# Antibody mutations at the helical face of an archaeal ATP-cone domain

The site on this archaeal ATP-cone domain-containing protein poses a problem of mixed chemistry. Its helices and loops place nonpolar prolines and aliphatic side chains directly beside aspartates and lysines, so a binder must cover the former without burying the latter unpaired. The binder here is an antibody Fv.

Target sequence: MATNVVKKSGEKEPFEHKKIVDSILTTGAPPDVAAQIADEVEEAVEEEVSTEQIRNMVLQKLGNIKQEWVDSWKEYEKTKGEE

Starting Fv: VH: DVQLQESGPSLVKPSQTLSLTCSVTGDSVSSGVWSWIRKFPGNRLEYMGYVANGGNTYYNPSLKSRISITRDTSKNQYYLDLNSVTTEDTATYYCANSGLEYWGQGTLVTVSA VL: DIVLTQSPATLSVTPGNSVSLSCRASQSVLKFLHWYQQKSHESPRLLIKAASTLLSGIPSRFSGSGSGTDFTLSINSVETEDFGMYFCQQGVEMPLTFGGGTKLEIK

Predicted starting complex, target first:
């Protein structure tokens, strides 16, 4: 499926399952959790999705398991200035 | 399909560094999660750690900073270094991908004087 | 660390009969509980992920159930190739941990 991700800048790029996994791992979440969430997000998105929509889906799913990972994700965002 | 294969010495002396290589085909070690697991005599499995995107690592605290996991993306390999080994480190060592779906065949490492 | 306790330690069965293997977690692992088979001199083989999802190529006589702290692997009509070790593994918290195993052997 050729799903595109629209970044905040307006730039488009292909949806990549591995990129979502990598982002979740930065929170300290285990690989199994990261993979499961990425699978669920991939199944839920349509042909075009924004990075903000992906972020919101990921954070909701992380928060359903462990709020500490959500907090860590938001702290990472402050240091990177993106997504 | 992803294939993994461990290589390295089968005998290591106490106090030395155990060094193993995992060679990967069918996927790139440049992304994803690449793990090391060991199985002690008596069938106890221990998750040792991983290396992931950007060279980020996780190490089991039980290994007390004796462990290092690195990768070489140009060779599509990743590595285990375990420092200051003792006979208690005698085990079969496995490499495995993310999700632990594909495992190498395992390599027995004996730590003995 | 989350401790996984498998029971029984050894299960002797005549081929054709059905068995159930138990895995109990010291705290909830939600659905992040996985089952592996390991035969002598082989690497572990993932059978079931996320408590109940059977991997492609695994015979349908294998099934998994449970959530939270109590999990079961069931083998309906055991075949001779099924004998070996079975391990559960939790994926909800680092370090990932494994159960002590159940040995399935011929009666």
């Amino acid at each position: 499926m050729a799903t595109n991700v629209v970044k905040k800048s307006g730039e488009k790029e292909p949806f990549e399952h591995k990129k979502i996994v990598d982002s979740i791992l930065t929170t300290g979440a285990p690989p199994d959790v990261a993979a499961q969430i990425a699978d669920e997000v991939e199944e839920a998105v349509e042909e075009e999705v924004s990075t903000e929509q992906i972020r919101n889906m990921v954070l909701q799913k992380l928060g359903n398991i462990k709020q500490e990972w959500v907090d860590s994700w938001k702290e990472y965002e402050k240091t990177k200035g993106e997504e | 399909d992803v294939q993994l294969q461990e290589s390295g010495p089968s005998l290591v002396k106490p106090s030395q560094t155990l060094s193993l290589t995992c060679s990967v085909t069918g996927d790139s070690v440049s992304s994803g999660v690449w793990s090391w697991i060991r199985k002690f005599p008596g069938n106890r499995l221990e998750y040792m750690g991983y290396v992931a995107n950007g060279g980020n690592t996780y190490y089991n605290p039980s290994l007390k900073s004796r462990i290092s996991i690195t990768r070489d993306t140009s060779k599509n390999q990743y590595y285990l270094d375990l420092n200051s080994v003792t006979t208690e480190d005698t085990a079969t060592y496995y490499c495995a991908n993310s999700g632990l779906e594909y495992w190498g065949q395992g390599t027995l490492v004996t730590v003995s004087a | 660390d989350i401790v996984l306790t498998q029971s029984p330690a050894t299960l002797s069965v005549t081929p054709g009969n059905s068995v159930s293997l138990s895995c109990r977690a010291s705290q909830s692992v939600l659905k992040f509980l996985h089952w592996y088979q390991q035969k002598s001199h082989e690497s572990p083989r993932l059978l079931i992920k996320a408590a109940s999802t059977l991997l492609s190529g695994i015979p349908s006589r294998f099934s998994g159930s449970g959530s939270g702290t109590d999990f079961t692997l069931s083998i309906n009509s055991v075949e001779t190739e099924d004998f070996g070790m079975y391990f559960c593994q939790q994926g909800v918290e680092m370090p990932l941990t494994f159960g002590g195993g159940t040995k399935l052997e011929i009666k």

All structures and outcomes here are computed, and no affinity has been measured. Numbering is sequential along each chain and follows no antibody scheme. In each round, a script mutates the best design so far, called the parent sequence, and the variant is compared with that parent.

Initially, the heavy chain meets target Lys18, Asp22, Leu25 and Pro31. The light chain covers the target from Pro30 to Val33, along with Gln36, Glu40 and Ile65, and its His34 and Gln89 hydrogen bond to target Asp32.

## 1. Light-chain F32M and E93Y

With F32M in CDR-L1 and E93Y in CDR-L3, the variant is a poorer predicted binder. In the parent, light-chain Phe32 lies against target Asp32, Val33, Gln36 and Ile65, while Glu93 only grazes target Pro30. Flexible methionine may be a poor substitute for the ring, but the variant cannot be placed reliably and the two effects cannot be separated.

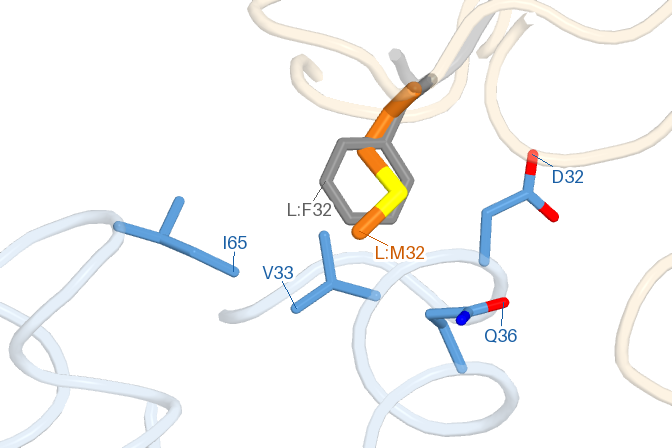
Light-chain F32M with target Asp32, Val33, Gln36 and Ile65; close-ups show old side chains in gray, new ones in orange and target residues in blue. Each close-up shows one of several predicted models, with close polar atoms joined by dashes; the text counts only contacts that most of the models share.

## 2. Light-chain G91Y

Predicted affinity falls with G91Y in CDR-L3. Light-chain Gly91 makes only glancing contact with target Pro30, Asp32 and Val33. Tyrosine adds a large ring that these surroundings may not accommodate, although the model gives no dependable pose in which to check this.

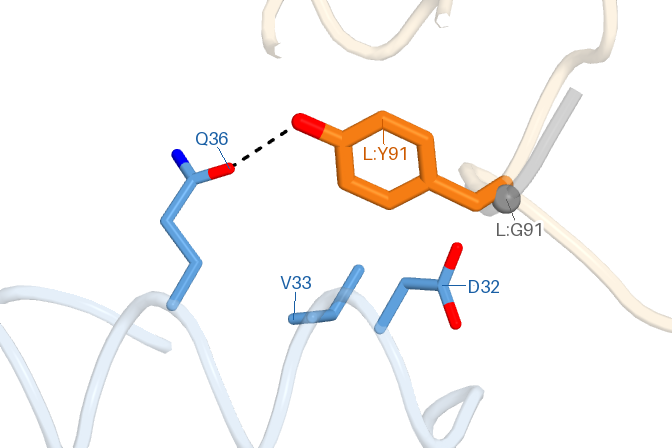
Light-chain G91Y with target Asp32, Val33 and Gln36.

## 3. Heavy-chain D27F and Y50N

D27F in CDR-H1, combined with Y50N in CDR-H2, is far inferior by the score. Heavy-chain Asp27 forms a salt bridge with target Lys18, and Tyr50 rests on target Pro31. The variant's binding mode is uncertain, but it gives up both a charge partner and a ring suited to proline, and either loss could matter.

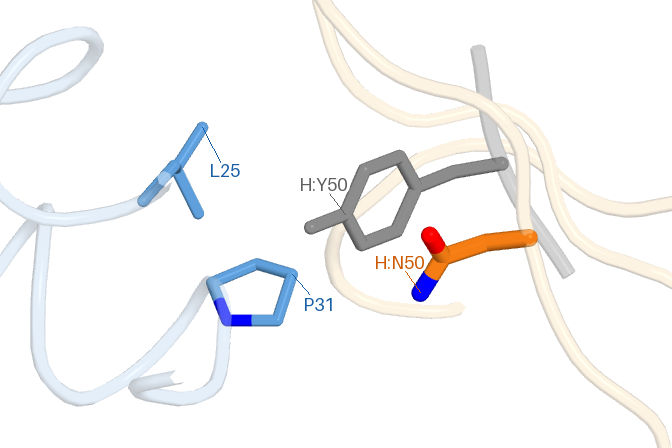
Heavy-chain Y50N with target Leu25 and Pro31.

## 4. Heavy-chain V33R and light-chain F32I

Heavy-chain V33R in CDR-H1 and light-chain F32I together give a much poorer predicted binder. Heavy-chain Val33 covers target Leu25 and Pro31, a nonpolar patch probably ill suited to a long, charged arginine. Isoleucine also removes the broad face of light-chain Phe32. No convincing complex emerges, and the starting design remains the parent.

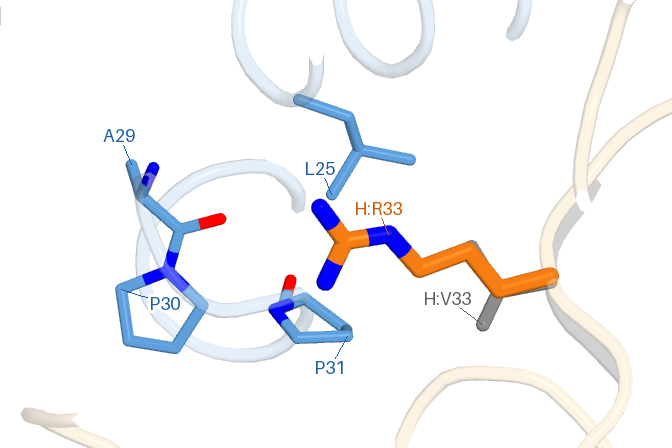
Heavy-chain V33R, with the variant laid onto the earlier design's pose, beside target Leu25, Ala29, Pro30 and Pro31.

## 5. Light-chain F32L and G91S

F32L paired with G91S lowers predicted affinity. Both light-chain positions lie near target Asp32 and Val33. Leucine offers less surface than phenylalanine, and a small serine may not make up the difference, but the variant's placement is too uncertain to test that inference.

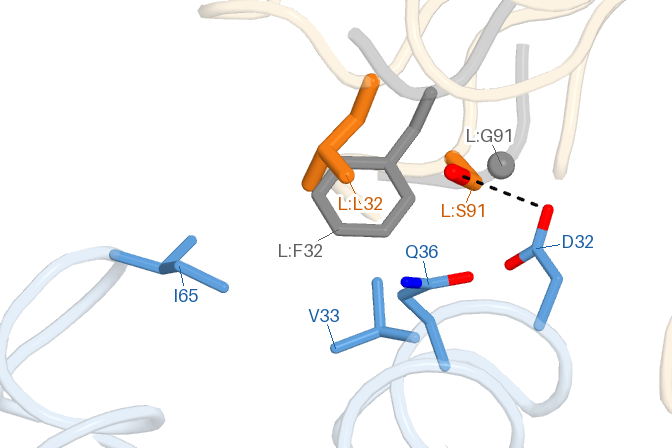
Light-chain F32L and G91S with target Asp32, Val33, Gln36 and Ile65.

## 6. Heavy-chain N56R and light-chain L30P

Heavy-chain N56R in CDR-H2 with light-chain L30P in CDR-L1 makes a better predicted binder, which becomes the parent sequence. Heavy-chain Asn56 has no persistent contact and Arg56 only brushes target Leu25, while the light-chain proline gives up leucine's contact with target Ile65.

The gains appear elsewhere. Heavy-chain Ser28 and Ser31 form backbone hydrogen bonds to target Lys18, and light-chain Leu96 replaces His34 in packing against target Asp32. The Fv may be seated slightly differently, though neither mutation alone can be credited.

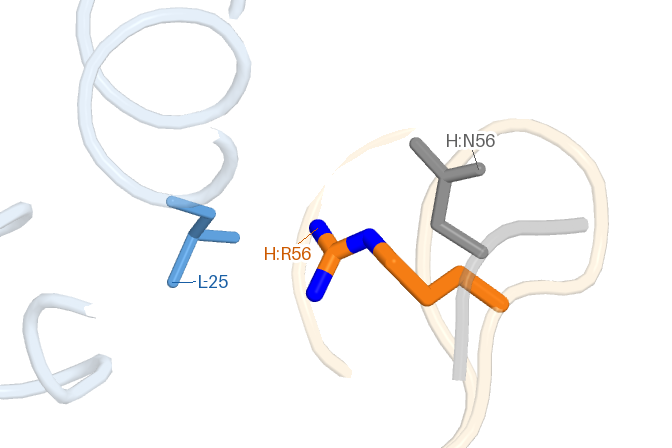
Heavy-chain N56R with target Leu25.

## 7. Heavy-chain V33A and light-chain G91Y

Predicted affinity rises with heavy-chain V33A and light-chain G91Y, and both are carried forward. Heavy-chain Ala33 keeps the contact with target Leu25 but releases Pro31. Light-chain Tyr91 packs against target Asp32, Val33 and Gln36, taking these contacts over from light-chain Phe32, and hydrogen bonds to Gln36. Heavy-chain Asn53 gains a hydrogen bond to target Asp22, and light-chain Glu93 a salt bridge to target Lys66.

Tyrosine's ring and hydroxyl suit this partly polar patch. Since G91Y alone is unfavorable in round 2, its value appears to depend on the smaller alanine, the round 6 mutations, or both.

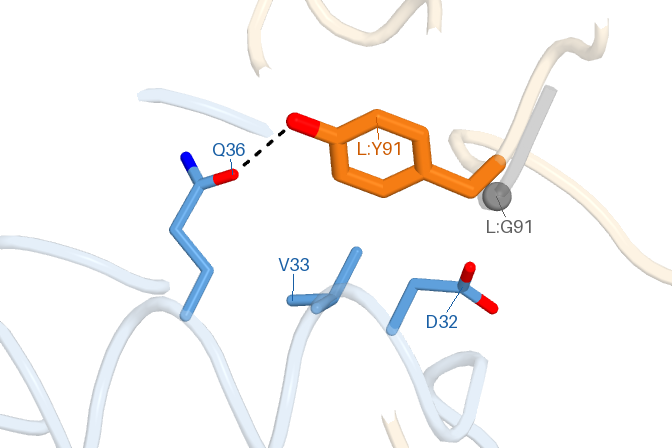
Light-chain G91Y with target Asp32, Val33 and Gln36.

## 8. Light-chain V92L

V92L in CDR-L3 leaves predicted affinity essentially unchanged and is not kept. Light-chain Val92 skims target Pro30, Ile65, Lys66 and Trp69, whereas the longer leucine settles against Lys66. The hydrogen bond from heavy-chain Asn53 to target Asp22 disappears, possibly offsetting the added packing.

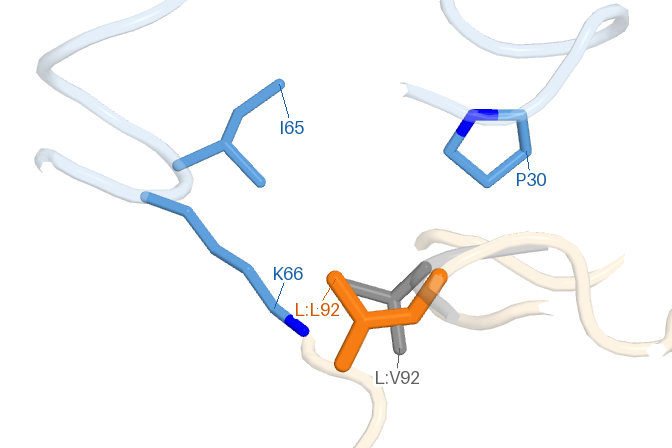
Light-chain V92L with target Pro30, Ile65 and Lys66.

## 9. Heavy-chain D27F, S28V, S31W and G99L

The combination of D27F, S28V and S31W in CDR-H1 with G99L in CDR-H3 is a far poorer predicted binder. In the parent, heavy-chain Asp27, Ser28 and Ser31 hold target Lys18 through a salt bridge and hydrogen bonds, and Gly99 lightly touches target Asp32 and Ala35. Larger nonpolar side chains plausibly strip the lysine of partners and crowd the interface, but no reliable pose shows which change matters.

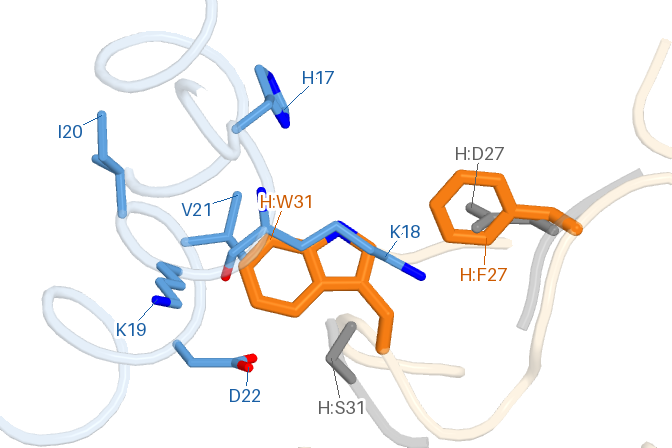
Heavy-chain S31W and D27F, with the variant laid onto the earlier design's pose, beside target His17 through Asp22.

## 10. Heavy-chain A33V and N53L, light-chain V92Y and E93Q

Predicted affinity falls sharply with heavy-chain A33V and N53L plus light-chain V92Y and E93Q. Heavy-chain Val33 contacts target Pro31 instead of Leu25. Leu53, in CDR-H2, still touches target Asp22 but cannot hydrogen bond to it, and heavy-chain Gly32 loses its backbone bond to the same aspartate. Light-chain Tyr92 gains packing on target Ile65 and Lys66, while Gln93 forfeits the Lys66 salt bridge. The added nonpolar contact seems not to repay these losses, though no single cause is isolated.

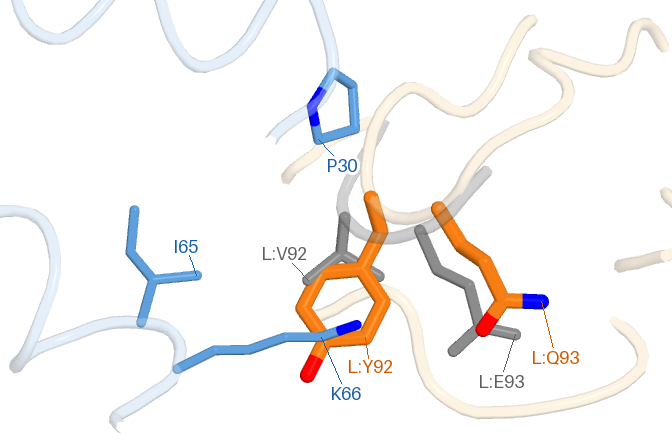
Light-chain V92Y and E93Q with target Pro30, Ile65 and Lys66.

## 11. Heavy-chain S98I

By the score, S98I in CDR-H3 is greatly inferior. Heavy-chain Ser98 makes a main-chain hydrogen bond with the backbone of target Asp32, which isoleucine exchanges for packing on target Pro31 and Ala35. Heavy-chain Arg56 gains a bond to the backbone of target Leu25, but Ala33 leaves that leucine and Asn53 loses its bond to target Asp22. Isoleucine may be large enough to shift the neighboring loops.

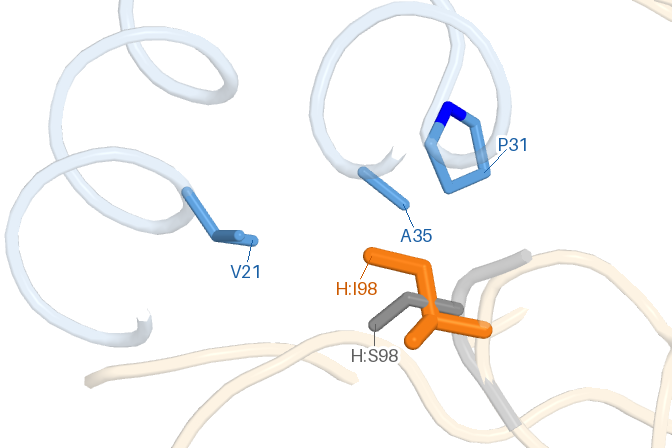
Heavy-chain S98I with target Val21, Pro31 and Ala35.

## 12. Heavy-chain A33V and light-chain V92I

Heavy-chain A33V with light-chain V92I yields a much poorer predicted binder. Heavy-chain Val33 adds target Pro31 to the Leu25 contact, light-chain Ile92 remains as peripheral as valine, and light-chain Phe32 regains target Val33. These contacts do not explain the drop. A33V is shared with round 10, which suggests that this parent prefers alanine, but the mutation is not tested alone.

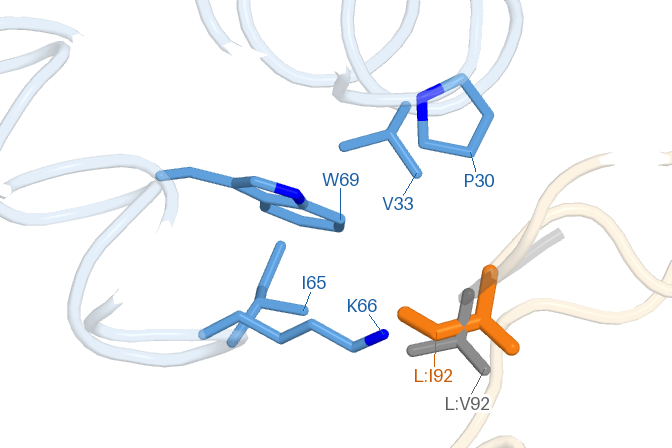
Light-chain V92I with target Pro30, Val33, Ile65, Lys66 and Trp69.

## 13. Heavy-chain G99N

G99N causes a large fall in predicted affinity. Like glycine, heavy-chain Asn99 makes only marginal contact with target Asp32 and Ala35. However, heavy-chain Ala33 switches from target Leu25 to Pro31, and Asn53 loses its hydrogen bond to target Asp22. CDR-H3 may need glycine's small size or backbone freedom here.

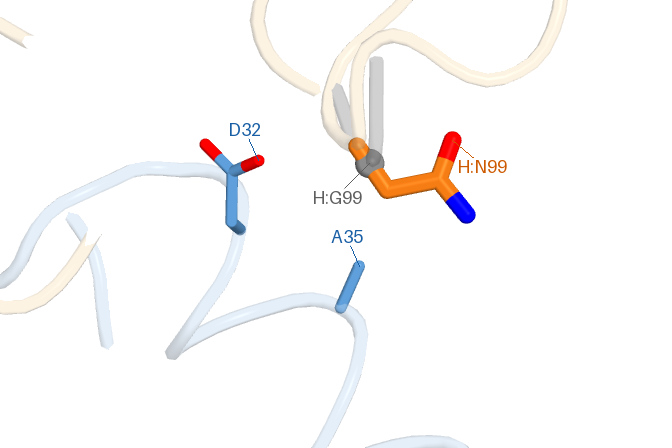
Heavy-chain G99N with target Asp32 and Ala35.

## 14. Light-chain F32L

F32L alone is superior by the score and enters the parent sequence. Both phenylalanine and leucine pack against target Ile65, so the contacts do not account for the gain. Unlike in round 5, light-chain Tyr91 now covers target Asp32, Val33 and Gln36, and a smaller aliphatic neighbor may fit beside it more easily.

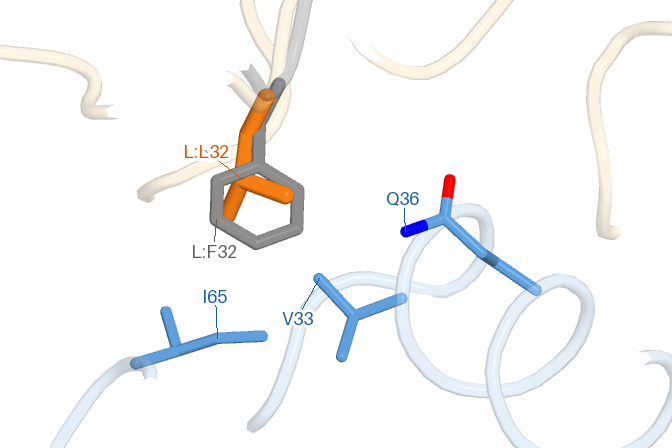
Light-chain F32L with target Val33, Gln36 and Ile65.

## 15. Light-chain E93Q

With E93Q, the variant is about as good a predicted binder as the parent, which is retained. Neutral light-chain Gln93 gives up the salt bridge to target Lys66 and only brushes that lysine and target Pro30. The ion pair therefore appears to contribute little, and its loss is unlikely to explain round 10 by itself.

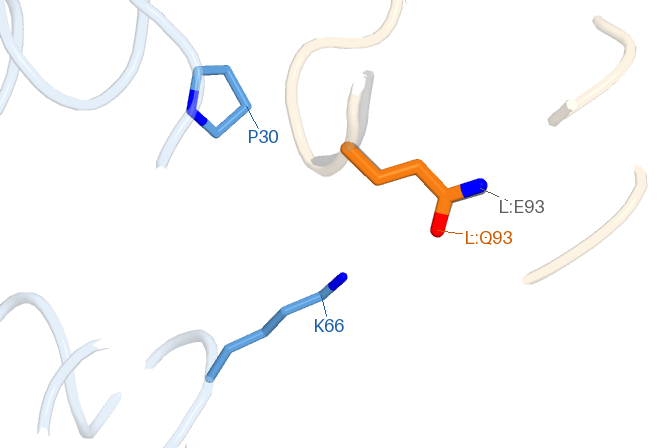
Light-chain E93Q with target Pro30 and Lys66.

## 16. Heavy-chain G54N and S98T, light-chain P30L and H34K

Heavy-chain G54N and S98T, together with light-chain P30L and H34K, raise predicted affinity, and all four are kept. Heavy-chain position 54, in CDR-H2, has no lasting target contact before or after. Heavy-chain Thr98 trades serine's backbone hydrogen bond for packing on target Pro31, with less bulk than isoleucine.

In CDR-L1, restored Leu30 again meets target Ile65. Light-chain Lys34 packs against target Asp32 and replaces histidine's hydrogen bond with a salt bridge, a natural match for a covered carboxylate. The individual contributions remain unresolved.

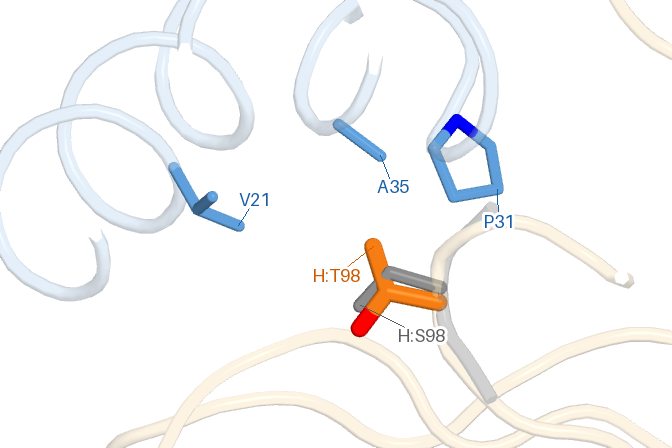
Heavy-chain S98T with target Val21, Pro31 and Ala35.

## The resulting design

The round 16 variant is the best overall, a far better predicted binder than the starting Fv, with a confidently modelled interface. It carries heavy-chain V33A, G54N, S98T and N56R and light-chain F32L, H34K and G91Y.

Final Fv: VH: DVQLQESGPSLVKPSQTLSLTCSVTGDSVSSGAWSWIRKFPGNRLEYMGYVANNGRTYYNPSLKSRISITRDTSKNQYYLDLNSVTTEDTATYYCANTGLEYWGQGTLVTVSA VL: DIVLTQSPATLSVTPGNSVSLSCRASQSVLKLLKWYQQKSHESPRLLIKAASTLLSGIPSRFSGSGSGTDFTLSINSVETEDFGMYFCQQYVEMPLTFGGGTKLEIK

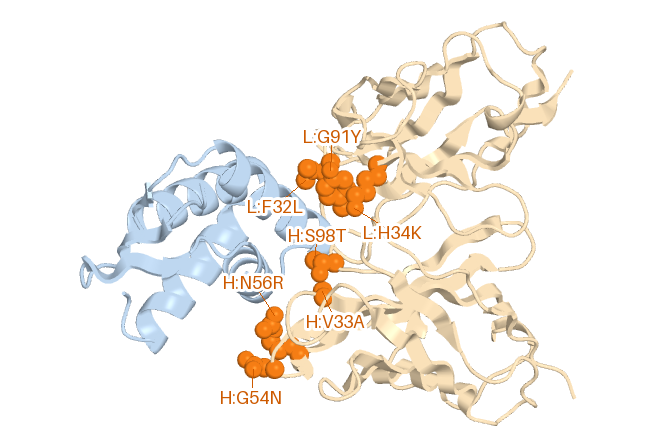
The final complex, with the target in pale blue, the binder in pale orange and side chains that differ from the start as orange spheres.

## What the predictions favor

The predictions favor polar partners for the target's charges. Light-chain Lys34 and Gln89 engage target Asp32, with Leu96 packed alongside, and light-chain framework Lys49 pairs with target Asp39. Heavy-chain Asp27 pairs with target Lys18, while heavy-chain Ser31 and the Gly32 backbone hydrogen bond to target Asp22. The salt bridge to target Lys66 appears dispensable.

Nonpolar contacts are favored when their size fits. Heavy-chain Ala33 meets target Leu25, while heavy-chain Tyr50 and Thr98 and light-chain Met94 cover target Pro31. Light-chain Tyr91 spans target Asp32, Val33 and Gln36, with light-chain Leu30 and Leu32 on target Ile65. The choices at light-chain positions 91 and 32 are favorable only in the later backgrounds.

The clearest things to avoid are isoleucine at heavy-chain position 98 and asparagine in place of heavy-chain Gly99. Combined mutations also argue, less directly, against enlarging heavy-chain Ala33 or placing nonpolar side chains where the heavy chain meets target Lys18 and Asp22.